Researcher: The target is a bacterial carrier domain-containing protein: MLEQIIKNYLVNTKGKDPALFEDPTLQVSALGLDSLDMVEMLFEIEDRCGFQLPDPTRYPQMSFRDMLADIEAAIREHNNGELPELSLEENK

The starting binder is an antibody Fv: VH: EVQLVESGGGLIQPGGSLRLSCAASGFTLSDNYMSWVRQAPGKGLEWVSVIIYPSLSLYADSVKGRFTISRDNSKNTLYLQMNSLRAEDTAVYYCARNVLPGRPLVWGQGTTVTVSS VL: DIQLTQSPSFLSASVGDRVTITCRASQGNSKFLAWYQQKPGKAPKLLIYAADNLESGVPSRFSGSGSGTEFTLTISSLQPEDFATYYCLHFSPLLTFGLGTKVEIK

Here is the predicted structure of the unmutated complex.
Amino acid sequence: MLEQIIKNYLVNTKGKDPALFEDPTLQVSALGLDSLDMVEMLFEIEDRCGFQLPDPTRYPQMSFRDMLADIEAAIREHNNGELPELSLEENK
Amino acid sequence: EVQLVESGGGLIQPGGSLRLSCAASGFTLSDNYMSWVRQAPGKGLEWVSVIIYPSLSLYADSVKGRFTISRDNSKNTLYLQMNSLRAEDTAVYYCARNVLPGRPLVWGQGTTVTVSS
Amino acid sequence: DIQLTQSPSFLSASVGDRVTITCRASQGNSKFLAWYQQKPGKAPKLLIYAADNLESGVPSRFSGSGSGTEFTLTISSLQPEDFATYYCLHFSPLLTFGLGTKVEIK
Repeated sequence: MLEQIIKNYLVNTKGKDPALFEDPTLQVSALGLDSLDMVEMLFEIEDRCGFQLPDPTRYPQMSFRDMLADIEAAIREHNNGELPELSLEENK
Repeated sequence: EVQLVESGGGLIQPGGSLRLSCAASGFTLSDNYMSWVRQAPGKGLEWVSVIIYPSLSLYADSVKGRFTISRDNSKNTLYLQMNSLRAEDTAVYYCARNVLPGRPLVWGQGTTVTVSS
Repeated sequence: DIQLTQSPSFLSASVGDRVTITCRASQGNSKFLAWYQQKPGKAPKLLIYAADNLESGVPSRFSGSGSGTEFTLTISSLQPEDFATYYCLHFSPLLTFGLGTKVEIK
């Protein structure tokens, strides 16, 4: 769900090869994203969850899996340990 | 009530420096994307800068290297430090809160900066 | 960067007319498109957010529509107080503004 939102953004908007995500050790740095790309990526999730996510500047030093876990932890912290169902559609 | 109040504008000579302030009330400034937007006399709106995180601020090319956006969370105040001012920086400067997507921006009343000899 | 192209840049209309203003985005997302009204000497006022949502307290004669790269602001029956400049705005997370449309009442 969260992972799907991020993958869809990276593939459809940033043109990344879907095969990259078959590697369980994928590093965020291997995605070739600059700081603005990272903020734009998080903005898609923020739109769906309704609050600002933590500073992404440390994520290039993480694996993709660890980044996802960190984002999920931030969402749970805001929602009292709950991970809300995130839609692929826009919030209004 | 949510409010943004800009101050610190004035008349300054080219090459001078000026610091704008934006006092926020009714919300926590650090929980929001905060922007400066300007409008030159008789012209449209132009984005100037945004602070997204303490470690991440972005600038329009026309001001990059000359302007610095910052905030003081203890005073709930946003700043724009403007150095090496030019005549084309003459404008009304607004601070704006961009609440997360799908929410309206909140604007201040603006503060006027005039750069002339 | 997203480019926003507003048209027309200027229009003149009579009270009671239906007015349509167009904003074309080079790319972007309808959920991040908004319309603002600005009167001389005042800060911009939000009319429409997320392409088609009317802001609270804004008269119902204002409406927004559009998707993809084409968006419109419509004033169904122009009133004397609608003399203003109108801007489209896109946020993701940088703010991009159209150049504005100045509406004058005949």

How does it sit?

Modeller: Nothing here is measured in a lab; the structures and the verdict on each change are computed. Numbering is sequential along each chain, with H: and L: marking the binder's heavy and light chains and target residues unprefixed.

H:Tyr33, L:Phe32, L:Phe91 and L:Pro93 surround Phe43 on a target helix, while H:Ile52, H:Leu56 and L:Leu94 cover nearby Val39 and Leu36. H:Tyr53 lies along the loop from Gln52 to Pro56, and L:Lys31 forms a salt bridge with Asp47.

Researcher: What does L:Phe32→Leu + L:Asn53→Gln do?

Modeller: L:Phe32 touches Phe43 and Asp47, while L:Asn53 has no lasting contact. The prediction is about level with the start, which remains the incumbent. Leucine keeps Phe43, but both it and L:Lys31 lose Asp47, apparently at little cost.

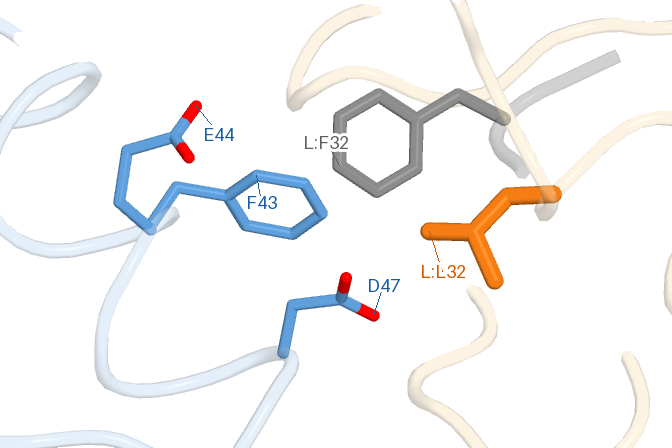
L:Phe32→Leu beside Phe43, Glu44 and Asp47, with the old side chain gray, the new one orange and target residues blue. Dashes in these pictures mark polar contacts in a single prediction; the text goes by what most predictions agree on, which may be fewer bonds.

Researcher: And L:Ser30→Lys + L:Leu94→Ile?

Modeller: Only L:Leu94 steadily touches the target, at Leu36. Predicted binding is about the same, so neither change is kept. The lysine finds no partner and isoleucine only grazes Leu36, though L:Pro93 now reaches that residue and may compensate.

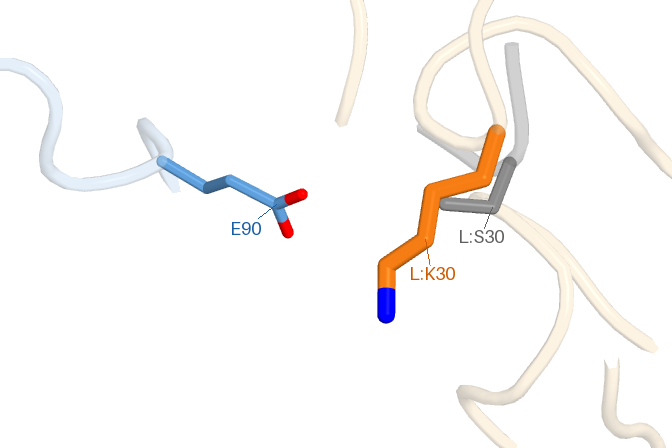
L:Ser30→Lys shown with Glu90.

Researcher: What about H:Tyr33→His + H:Tyr53→Phe?

Modeller: H:Tyr33 touches Phe43 and Gln52 and hydrogen-bonds to Glu46; H:Tyr53 lines the target loop and bonds to Leu53's backbone. This design is predicted to bind worse. It cannot be placed reliably, so blaming the lost hydroxyls is only a guess.

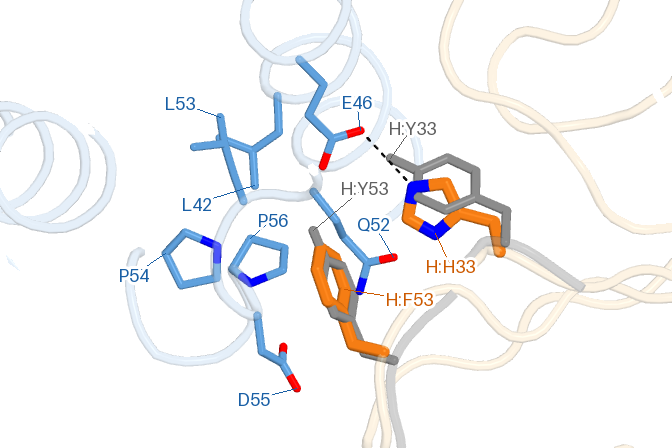
H:Tyr33→His + H:Tyr53→Phe with Leu42, Glu46 and the Gln52 to Pro56 loop.

Researcher: How does H:Leu56→Tyr + L:Lys31→Arg fare?

Modeller: H:Leu56 rests against Val39, and L:Lys31 pairs with Asp47 and touches Glu90, near the like-charged Arg48. The design comes out ahead in the prediction and becomes the incumbent. Tyrosine keeps Val39, adds Ser35 and hydrogen-bonds to Leu36's backbone, while arginine largely repeats lysine's contacts. The tyrosine's reach may help, but the two effects are not separated.

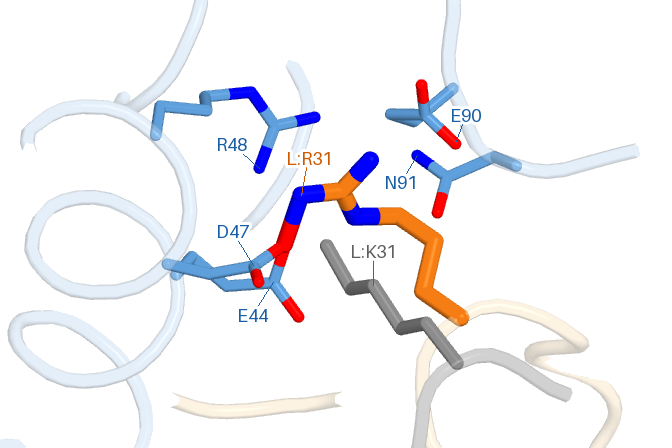
L:Lys31→Arg among Glu44, Asp47, Arg48, Glu90 and Asn91.

Researcher: What if that tyrosine changes, with H:Tyr56→Arg?

Modeller: It gives up a ring that meets Ser35, Leu36 and Val39, and is expected to be a weaker binder. No dependable placement emerges, though a charge may suit this largely hydrophobic patch poorly.

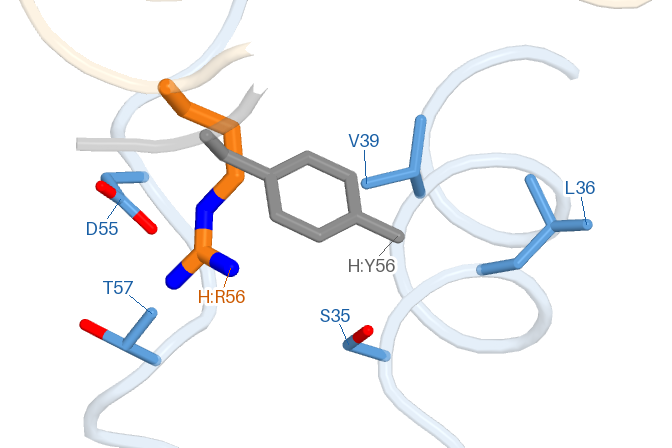
H:Tyr56→Arg with Ser35, Leu36, Val39, Asp55 and Thr57.

Researcher: And H:Asp31→Leu + H:Tyr53→Gln?

Modeller: H:Asp31 only brushes Gln52, whereas H:Tyr53 runs along the whole Gln52 to Pro56 stretch. The design comes out behind in the prediction, with its position uncertain. Both designs replacing H:Tyr53 suffer, which suggests it matters, although each carries another change.

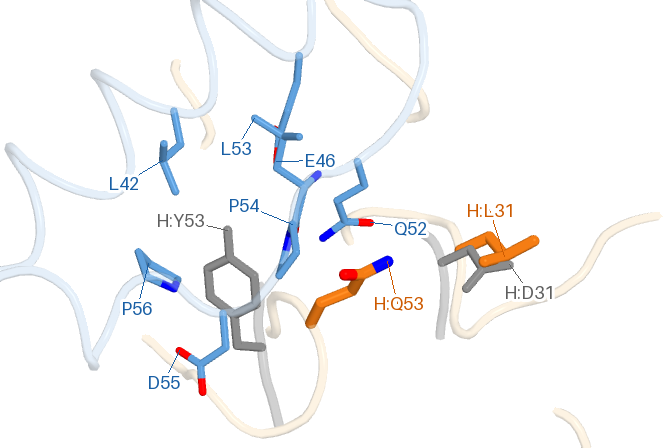
H:Asp31→Leu + H:Tyr53→Gln with Leu42, Glu46 and the Gln52 to Pro56 loop.

Researcher: What comes of H:Tyr33→Arg + H:Tyr56→Val?

Modeller: H:Tyr33 meets Phe43, Glu46 and Gln52, and H:Tyr56 meets Ser35, Leu36 and Val39. The prediction is roughly a tie, so the incumbent stays. Arginine keeps Phe43 and Gln52 and forms a salt bridge with Glu46, perhaps offsetting a valine that hardly reaches Val39.

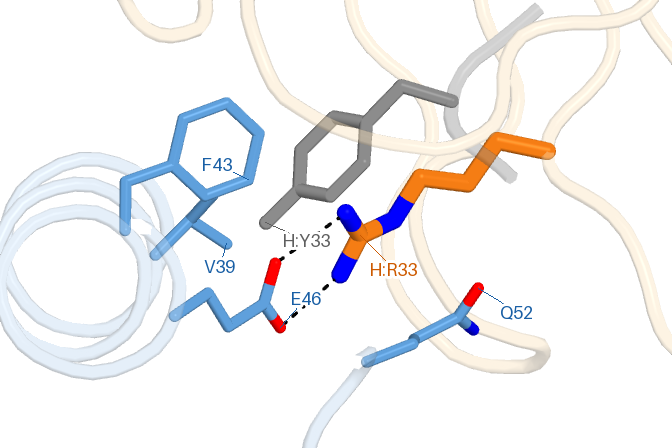
H:Tyr33→Arg beside Val39, Phe43, Glu46 and Gln52.

Researcher: How about H:Gly102→Ser + L:Phe91→Leu?

Modeller: The glycine has no stable contact, and L:Phe91 leans on Phe43. Expected binding hardly moves, and neither change is carried forward. Serine hydrogen-bonds to Asp47 while leucine nearly loses Phe43, so a gain and a loss may cancel.

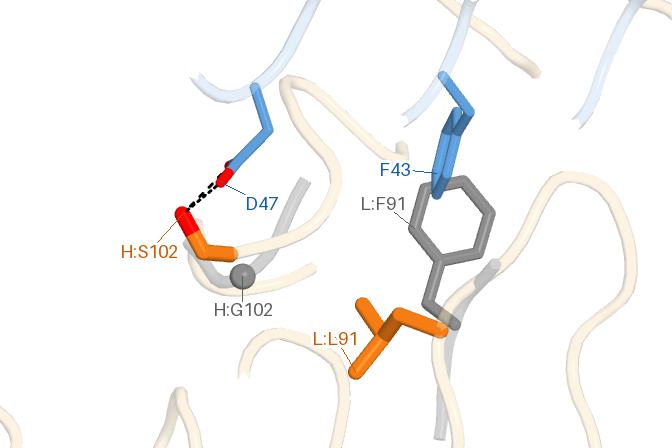
H:Gly102→Ser + L:Phe91→Leu with Phe43 and Asp47.

Researcher: And L:Phe91→Trp + L:Pro93→Asp?

Modeller: Both old residues touch Phe43, and the proline also covers Val39 and Glu40. This design is predicted to bind far worse and has no trustworthy placement. Aspartate could repel Glu40, or tryptophan could crowd Phe43.

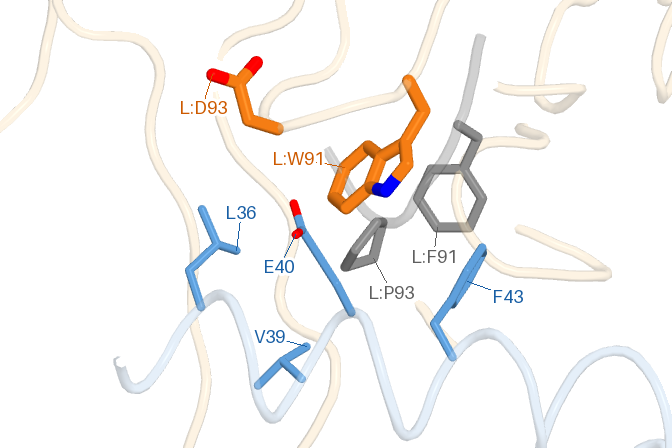
L:Phe91→Trp + L:Pro93→Asp laid onto the earlier design's pose, with Leu36, Val39, Glu40 and Phe43.

Researcher: What does H:Leu58→Phe do?

Modeller: H:Leu58 just skims Leu36. With phenylalanine the design is expected to be a stronger binder, and it becomes the incumbent. The ring covers Ser35, Leu36 and Val39, and H:Tyr53 gains Leu42. The larger side chain probably buries hydrophobic surface that leucine cannot reach.

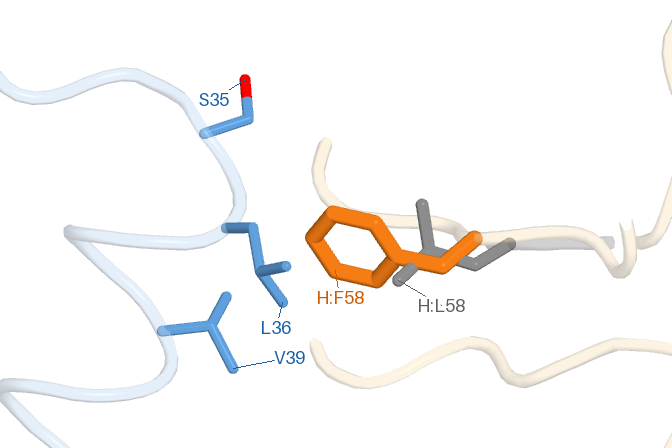
H:Leu58→Phe beside Ser35, Leu36 and Val39.

Researcher: And H:Pro54→Ala?

Modeller: H:Pro54 sits against Asp55. The prediction shows little difference, so proline stays. Alanine makes a backbone hydrogen bond to Asp55, but H:Ile52 loses its own to Gln52, plausibly an even trade.

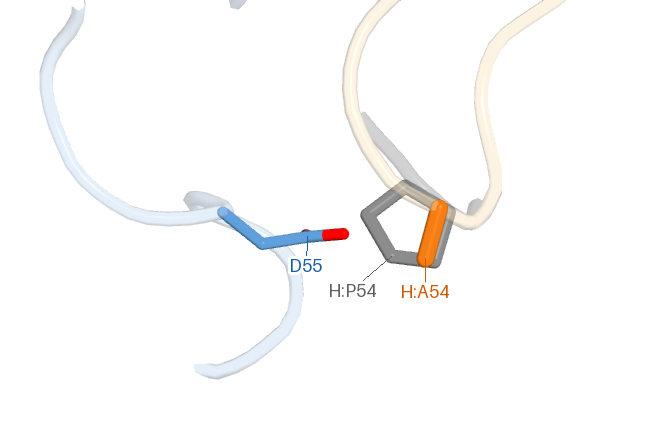
H:Pro54→Ala beside Asp55.

Researcher: What about L:Asn29→Ser + L:Phe32→Arg?

Modeller: L:Asn29 has no regular partner, and L:Phe32 lies against Phe43 and Asp47. Predicted to bind better, this design takes over as incumbent. Arginine keeps Phe43 and forms salt bridges with Glu44 and Asp47, despite Arg48 nearby; serine merely brushes Glu90. Pairing with the acidic helix is the likely reason, though the arginine is not tried alone.

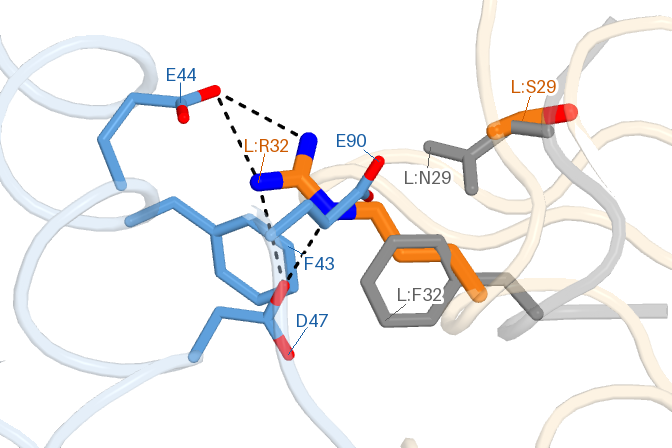
L:Asn29→Ser + L:Phe32→Arg with Phe43, Glu44, Asp47 and Glu90.

Researcher: How does H:Ile52→Trp + H:Tyr56→Asp fare?

Modeller: H:Ile52 touches Val39 and makes a backbone hydrogen bond to Gln52; H:Tyr56 now spans Ser35, Val39, Pro56 and Thr57. The design comes out far behind in the prediction. Without a reliable structure, extra bulk and a charge beside Val39 are both suspects.

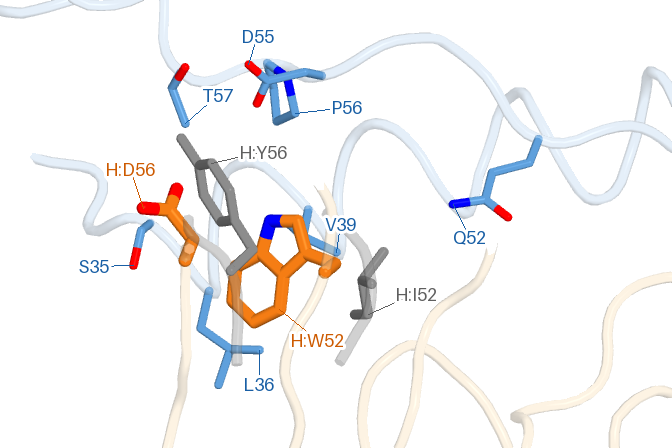
H:Ile52→Trp + H:Tyr56→Asp with target residues including Ser35, Val39, Gln52 and Asp55.

Researcher: And L:Phe91→Arg?

Modeller: The old ring contacts Phe43. Binding is predicted to be much the same, and the incumbent stands. Arginine exchanges that contact for a salt bridge with Asp47, suggesting either interaction can serve here.

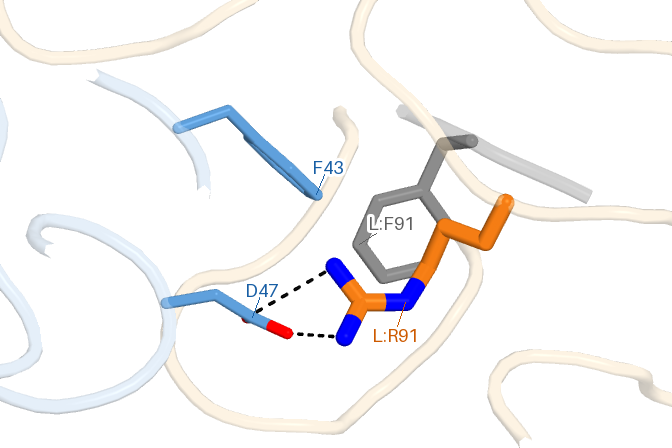
L:Phe91→Arg with Phe43 and Asp47.

Researcher: What comes of H:Ile52→Val + L:Pro93→Leu?

Modeller: H:Ile52 holds Val39 and Gln52, and L:Pro93 covers Val39, Glu40 and Phe43. A weaker binder is expected. Valine keeps Val39 without the Gln52 bond, leucine meets Leu36 in place of Phe43, and L:Phe91 loses Phe43 too. Uncovering that ring may contribute.

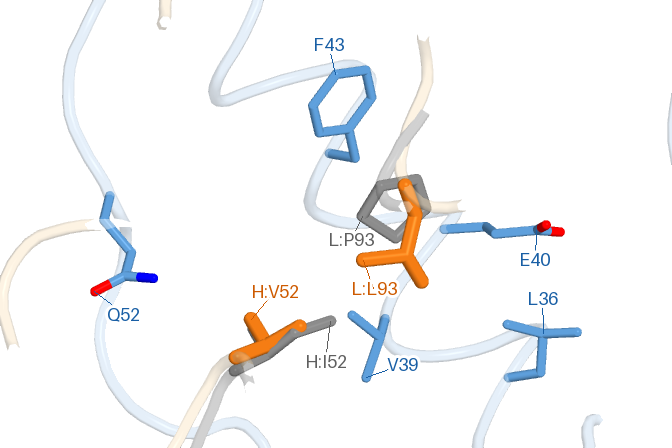
H:Ile52→Val + L:Pro93→Leu with Leu36, Val39, Glu40, Phe43 and Gln52.

Researcher: How about H:Phe58→Ile + L:Ser30→Pro?

Modeller: H:Phe58 covers Ser35, Leu36 and Val39, while L:Ser30 grazes Glu90. This design is predicted to bind far worse. Isoleucine scarcely reaches Leu36, H:Tyr56 leaves Pro56 and Thr57 for Leu36, and the new proline meets Lys92. Losing the ring probably hurts, given its earlier benefit, though proline may share the blame.

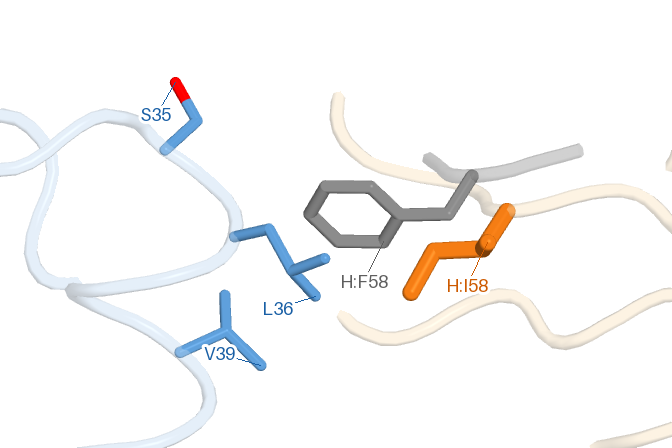
H:Phe58→Ile beside Ser35, Leu36 and Val39.

Researcher: What does H:Pro54→Ala do on the present incumbent?

Modeller: The proline now only brushes Asp55. This time the design comes out behind in the prediction. Alanine again bonds to Asp55 as H:Ile52 loses Gln52, but the hydrogen bonds from H:Asn32 to Gln52 and H:Tyr53 to Leu53 also go. Those losses seem to outweigh new contacts with Leu42 and Thr57, so the same change can act differently as its surroundings evolve.

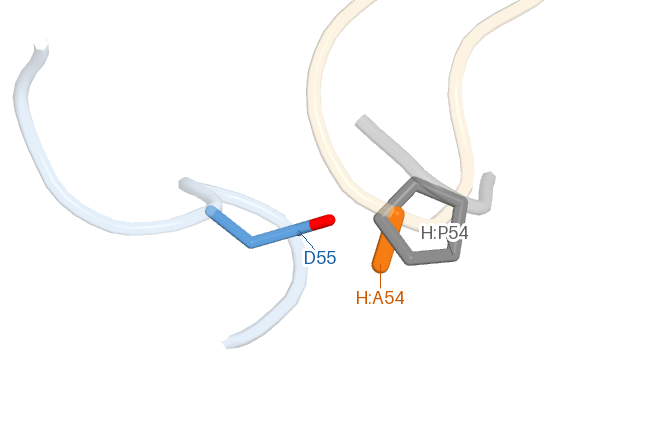
H:Pro54→Ala shown with Asp55.

Researcher: And L:Ser92→Tyr?

Modeller: L:Ser92 lightly touches Glu40 and Phe43. The prediction is about even, so serine stays. Tyrosine lies against both and hydrogen-bonds to Glu44; the contacts do not explain why that brings no gain.

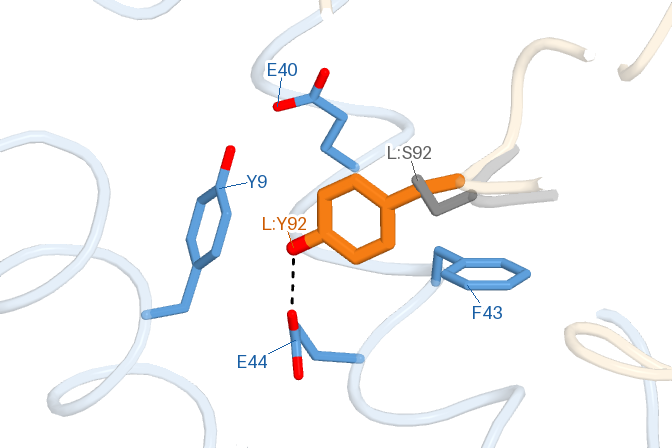
L:Ser92→Tyr with Tyr9, Glu40, Phe43 and Glu44.

Researcher: Which design is best overall?

Modeller: The incumbent, carrying H:Leu56→Tyr + H:Leu58→Phe + L:Asn29→Ser + L:Lys31→Arg + L:Phe32→Arg. It is predicted to bind far better than the start, with moderate confidence in the modelled interface.

Its sequence is: VH: EVQLVESGGGLIQPGGSLRLSCAASGFTLSDNYMSWVRQAPGKGLEWVSVIIYPSYSFYADSVKGRFTISRDNSKNTLYLQMNSLRAEDTAVYYCARNVLPGRPLVWGQGTTVTVSS VL: DIQLTQSPSFLSASVGDRVTITCRASQGSSRRLAWYQQKPGKAPKLLIYAADNLESGVPSRFSGSGSGTEFTLTISSLQPEDFATYYCLHFSPLLTFGLGTKVEIK

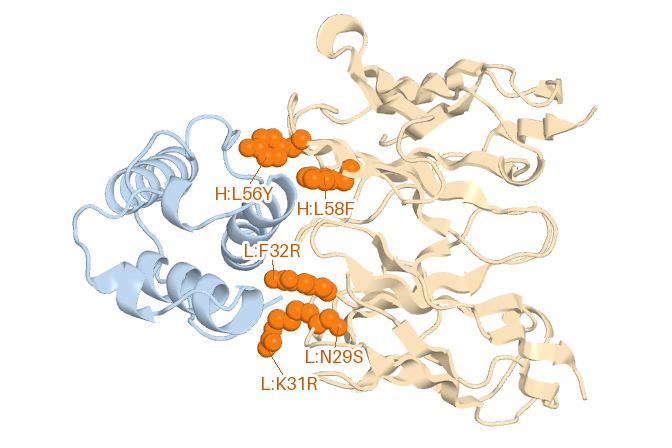
The whole final complex, with the target pale blue, the binder pale orange and side chains that differ from the start as orange spheres.

Researcher: So what does this target want from a binder?

Modeller: The predictions favor covering the hydrophobic Leu36, Val39 and Phe43 while offering positive charge to the neighbouring acids. Phenylalanine at H:58 has the clearest support. Tyrosine at H:56 and arginine at L:32, which pairs with Glu44 and Asp47, each belong to a favorable pair of changes.

They also favor keeping H:Ile52, H:Tyr53 and H:Pro54 along the target loop, L:Pro93 against the helix, and a partner for Glu46 at H:33, where arginine may stand in for tyrosine. L:91 is more forgiving, accepting arginine and, alongside another change, leucine.

They disfavor charge at H:56 and smaller aliphatic side chains at H:58. On the evidence of paired changes only, they also argue against tryptophan at H:52 or L:91, and aspartate or leucine at L:93.